Designing an antibody against an Actinomycetes monooxygenase family protein

The site on this antibiotic biosynthesis monooxygenase family protein poses a problem of mixed chemistry. Its helices and loops set nonpolar side chains among amides and charges, so an antibody must cover greasy surface without leaving buried polar groups unpaired.

Target sequence: MITLDGFDGALPLPAQLDALDIDQLGGAVTVVNVFVAPEGKKEEVVAAWTLDAKIMQAQQGYVRAQLYSAPGDSPVLVNVAVWESAAALATAINNIEFRQTLARYPDGTISHPQMVQPVAIPGVCGT

Starting antibody variable domains: VH: EVQLVESGGGLIQPGGSLRLSCAASGLTFSNDGLSWVRQAPGKGLEWVSVLWGSTYSKYAGSVKGRFTISRDNSKNTLYLQMNSLRAEDTAVYYCARNGDNREFDVWGQGTTVTVSS VL: DIQMTQSPSSLSASVGDRVTITCRASQSTSQLVNWYQQKPGKAPKLLIYAFNLLESGVPSRFSGSGSGTDFTLTISSLQPEDFATYYCQQDRVLIPPTFGPGTKVDIK

Residues are numbered sequentially along each chain. All structures and binding outcomes here come from a predictive model, not from measurement.

1. Light-chain L94 packs against target L17 and A90, and its backbone hydrogen-bonds to D18. What does L94H do? Prediction: It is expected to reduce affinity, and the starting design stays the running best. The variant has no reliable placement on the target. A polar ring may suit this largely nonpolar spot less well than leucine does.

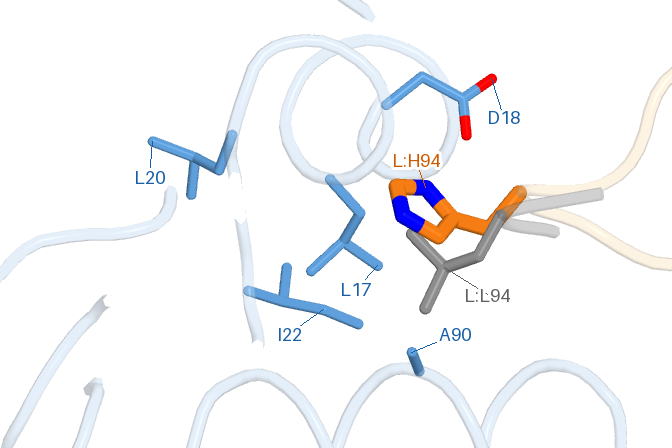
Light-chain L94H near target L17, D18 and A90, with the old side chain gray, the new one orange and target residues blue. The close-ups each come from a single predicted structure, whose polar contacts are dashed; some don't hold up in repeat predictions, and the text doesn't count them.

2. Heavy-chain G53 makes no consistent contact with the target. How does G53S fare? Prediction: Binding is essentially unchanged, and the replacement is not kept. Serine only grazes target G9 and L11, probably too lightly to matter.

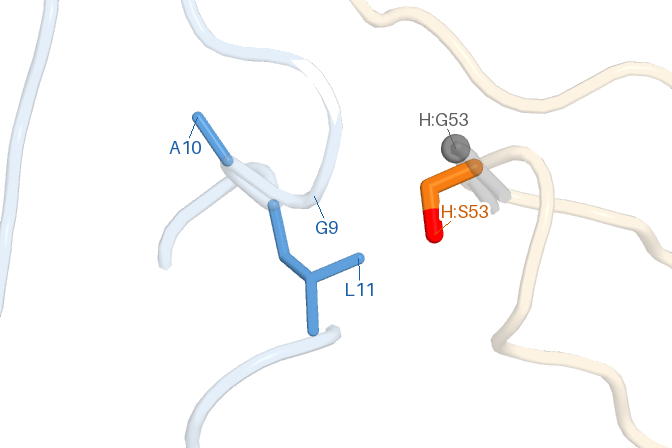
Heavy-chain G53S with target G9, A10 and L11.

3. Heavy-chain D100 brushes target I2 and L4. What follows from D100F? Prediction: The replacement is predicted to improve binding and joins the running best. Phenylalanine packs against target L4, P14, I93, F98, R99 and L102, while several nearby contacts rearrange. The likely gain comes from burying a ring in a mostly hydrophobic pocket, where a carboxylate would be costly to strip of water.

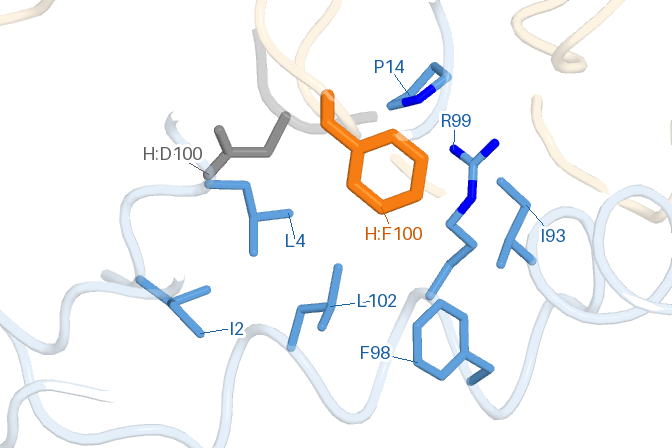
Heavy-chain D100F with target L4, P14, I93, F98, R99 and L102.

4. Heavy-chain Y56 lies against target L11, D18 and A19 and hydrogen-bonds to D18. Light-chain L32 contacts target N94 and R99, while light-chain D91 skims R99. What happens with heavy-chain Y56K and light-chain L32K/D91K? Prediction: The variant is far inferior by the score and is dropped. Its position on the target is uncertain. Lysines near R99 may be repelled, and the tyrosine is lost too, so the cause cannot be isolated.

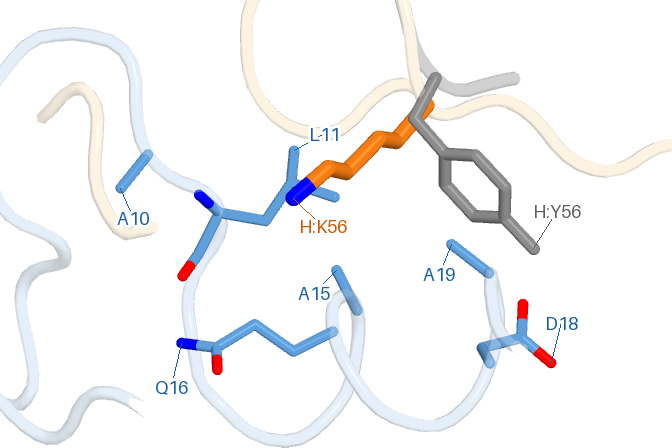
Heavy-chain Y56K, overlaid on the earlier design's pose, with target L11, D18 and A19.

5. Light-chain N52 hydrogen-bonds to target Q100. Does N52D change anything? Prediction: Affinity is expected to stay about level, and the running best stands. Aspartate also bonds to Q100, suggesting that either side chain can partner this amide.

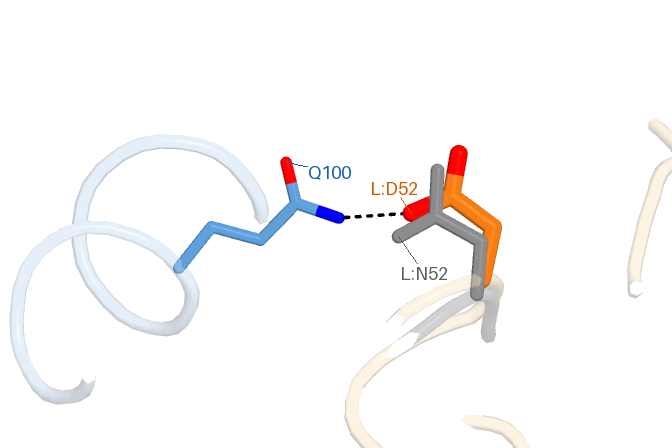
Light-chain N52D with target Q100.

6. Heavy-chain W52 rests on target P12 and A15. Light-chain S30 grazes target N94 and I96, and light-chain F51 packs against I96. How does heavy-chain W52F with light-chain S30D/F51T compare? Prediction: This design is predicted to bind much worse and is set aside. F52 keeps the tryptophan's partners and D30 meets N94, but T51 scarcely reaches I96. Heavy-chain F100 also loses its packing on target P14, F98 and R99. That loosening may explain the drop, though no single replacement can be blamed.

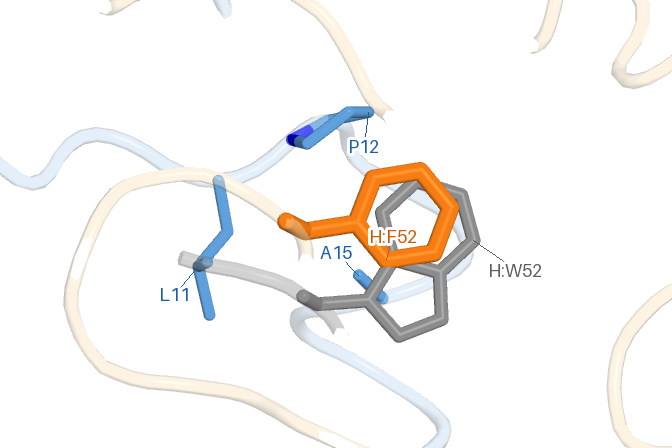
Heavy-chain W52F with target L11, P12 and A15.

7. In the heavy chain, F29 has no regular target contact, Y56 bonds to target D18, and F100 fills the hydrophobic pocket. What comes of F29N/Y56F/F100L? Prediction: The set is expected to reduce affinity sharply and is not kept. N29 makes no lasting contact, and L100 only brushes target L102. F56 still packs but has no hydroxyl to offer D18, which also loses its salt bridge to heavy-chain K58. Both the emptier pocket and the missing polar bonds probably contribute.

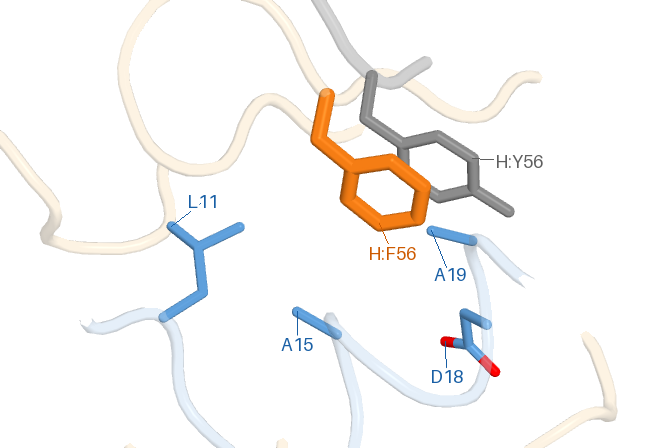
Heavy-chain Y56F with target L11, A15, D18 and A19.

8. Heavy-chain Y56 packs and bonds at target D18, while light-chain F51 and L53 cover target I96 and Q100, respectively. What is the effect of heavy-chain Y56M with light-chain F51Y/L53Y? Prediction: It is predicted to impair binding severely, so the running best is unchanged. No dependable arrangement of the complex emerges. Methionine lacks tyrosine's ring and hydroxyl, but the bulkier light-chain residues could also be responsible.

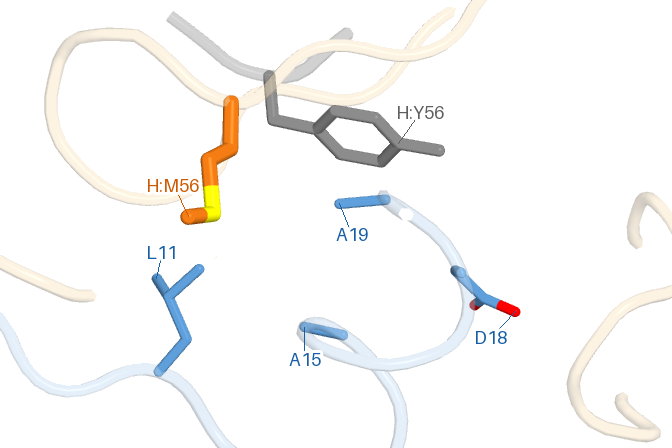
Heavy-chain Y56M with target L11, A15, D18 and A19.

9. Heavy-chain F100 occupies the pocket, and light-chain N52 and L53 both meet target Q100. How does heavy-chain F100G with light-chain N52D/L53F fare? Prediction: The combination is far inferior by the score and is discarded. D52 keeps the bond to Q100, and F53 packs on Q100 and A103. G100, however, has no steady contact, and heavy-chain N101 lets go of target R99. Since N52D alone is neutral, the vacated pocket is the leading suspect, although L53F is not tested separately.

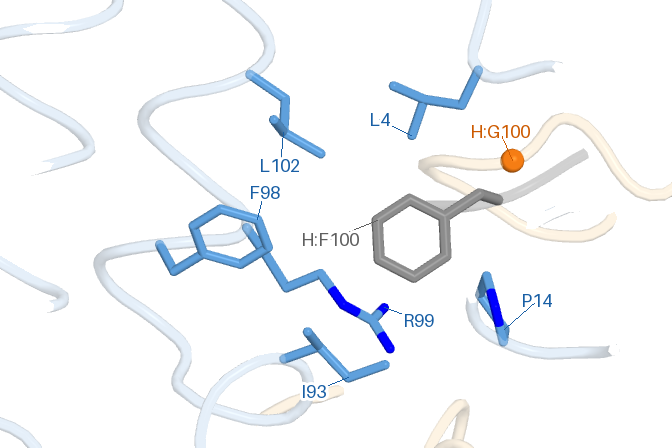
Heavy-chain F100G with target L4, P14, I93, F98, R99 and L102.

10. Heavy-chain W52 covers target P12 and A15, light-chain S30 lightly touches target N94 and I96, and light-chain R92 packs on N94. What about heavy-chain W52Y with light-chain S30N/R92I? Prediction: Together they are expected to enhance affinity, and all enter the running best. Y52 retains the packing, N30 hydrogen-bonds to the backbone of N94, and I92 grazes N94 and R99. Light-chain D91 gains a bond from its backbone to R99. The new bonds and the removal of a positive charge near R99 may help, but their shares are unknown.

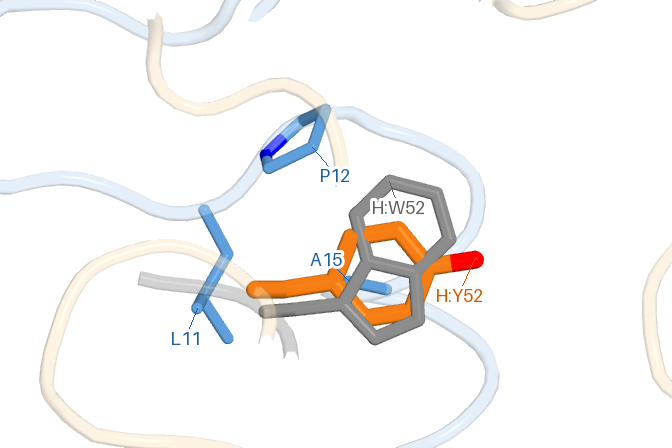
Heavy-chain W52Y with target L11, P12 and A15.

11. Heavy-chain F100 sits in the pocket, light-chain L32 contacts target N94, I96 and R99, and light-chain L94 contacts target L17 and D18. What results from heavy-chain F100M with light-chain L32Y/L94I? Prediction: The variant is predicted to bind far worse and is not carried forward. It cannot be placed with confidence. All three positions remain largely hydrophobic, so shape may matter as much as greasiness at one or more of them.

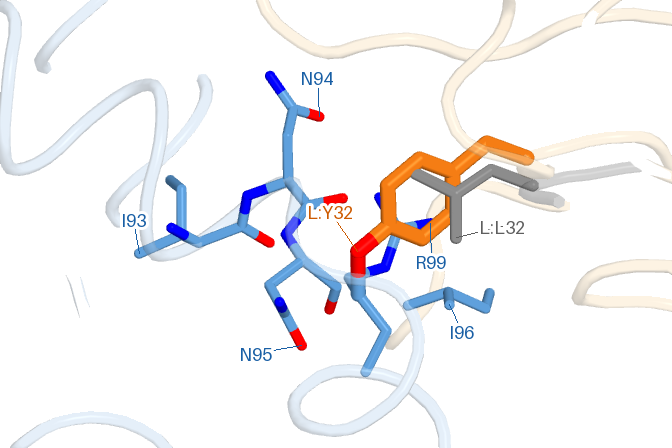
Light-chain L32Y with target I93, N94, I96 and R99.

12. Heavy-chain D32 lies near the like-charged target D5, heavy-chain R102 packs on target M1, and light-chain F51 on target I96. How does heavy-chain D32Y/R102F with light-chain F51L compare? Prediction: It is superior by the score and becomes the running best. Neither Y32 nor F102 contacts the target consistently, and L51 only skims I96 and Q100. Elsewhere, heavy-chain E103 and light-chain D91 gain salt bridges to target R99, while heavy-chain N31 and N101 lose hydrogen bonds. The benefit may be electrostatic, from less repulsion at D5 and better pairing of R99, but no replacement is isolated.

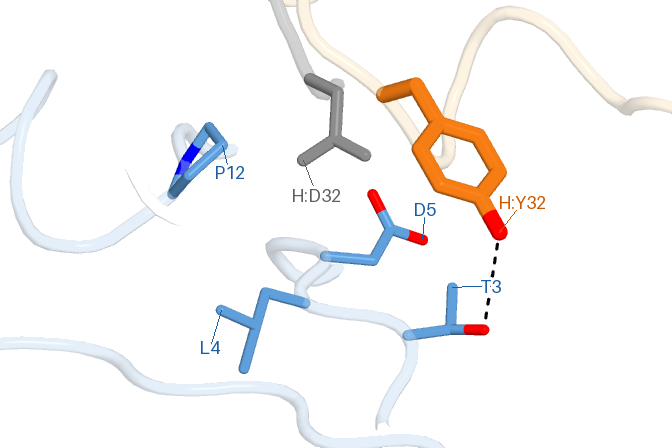
Heavy-chain D32Y with target T3, L4, D5 and P12.

13. Heavy-chain F100 fills the pocket, light-chain N30 bonds to the backbone of target N94, and light-chain L32 packs on N94, I96 and R99. What do heavy-chain F100D and light-chain N30D/L32G do? Prediction: They are predicted to impair binding greatly and are dropped. D100 merely brushes target L102, G32 barely reaches I96, and D30 instead forms a backbone-to-backbone bond with I96. The salt bridge from heavy-chain E103 to R99 disappears. Lost hydrophobic packing is a likely cause, in line with step 3.

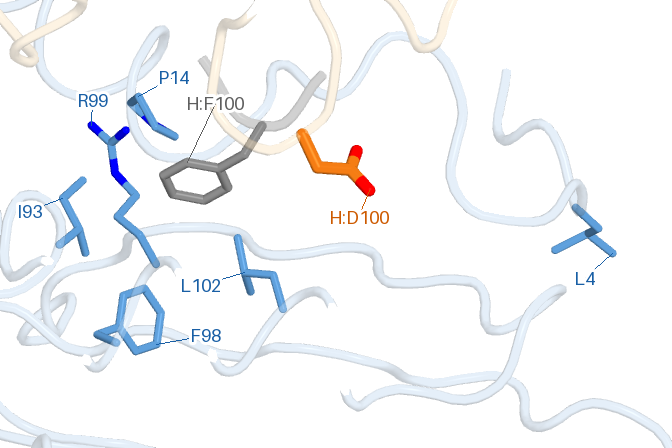
Heavy-chain F100D with target P14, I93, F98, R99 and L102.

14. Light-chain Q31 packs against target I96. What is the effect of Q31R? Prediction: Little change in affinity is expected, and glutamine stays. Arginine also rests on I96, suggesting that this contact relies on the carbon stem the two residues share.

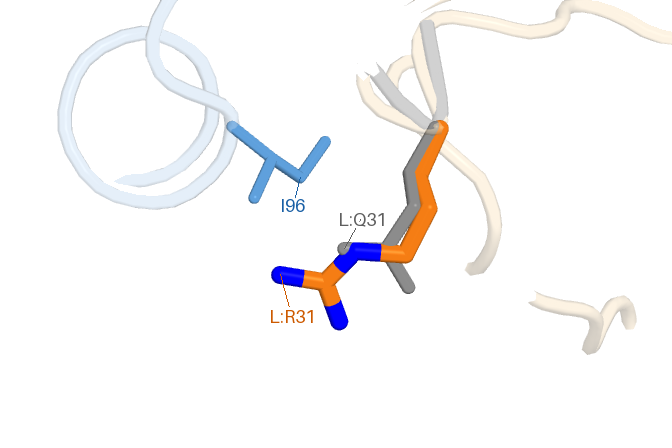
Light-chain Q31R with target I96.

The best design overall comes from step 12 and carries heavy-chain D32Y/W52Y/D100F/R102F and light-chain S30N/F51L/R92I. It is predicted to bind far better than the starting antibody, with a confidently modelled interface.

Final sequence: VH: EVQLVESGGGLIQPGGSLRLSCAASGLTFSNYGLSWVRQAPGKGLEWVSVLYGSTYSKYAGSVKGRFTISRDNSKNTLYLQMNSLRAEDTAVYYCARNGFNFEFDVWGQGTTVTVSS VL: DIQMTQSPSSLSASVGDRVTITCRASQSTNQLVNWYQQKPGKAPKLLIYALNLLESGVPSRFSGSGSGTDFTLTISSLQPEDFATYYCQQDIVLIPPTFGPGTKVDIK

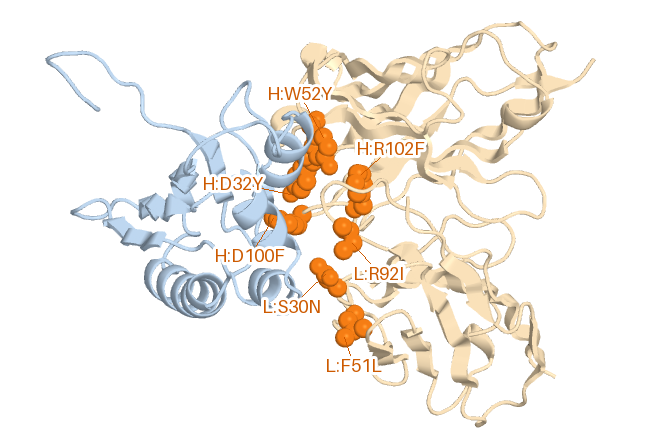
The whole final complex, with the target pale blue, the antibody pale orange and side chains that differ from the start as orange spheres.

The predictions most clearly favor phenylalanine at heavy-chain 100, in the pocket formed by target P14, I93, F98, R99 and L102. They also favor tyrosine at heavy-chain 56, which joins heavy-chain K58 in binding target D18, and an aromatic ring at heavy-chain 52 over P12 and A15. In the light chain, the preferred design keeps leucines at 32 and 94 and V93 for nonpolar packing, with N30 bonding to the target N94 backbone and N52, for which aspartate is tolerated, bonding to Q100. Acidic heavy-chain E103 and light-chain D91 pair with target R99.

The predictions disfavor aspartate at heavy-chain 100 and histidine at light-chain 94. On evidence from combined replacements only, they also argue against smaller or flexible residues in the pocket, giving up heavy-chain Y56 or light-chain L32, and placing positive charge beside target R99 or negative charge beside target D5.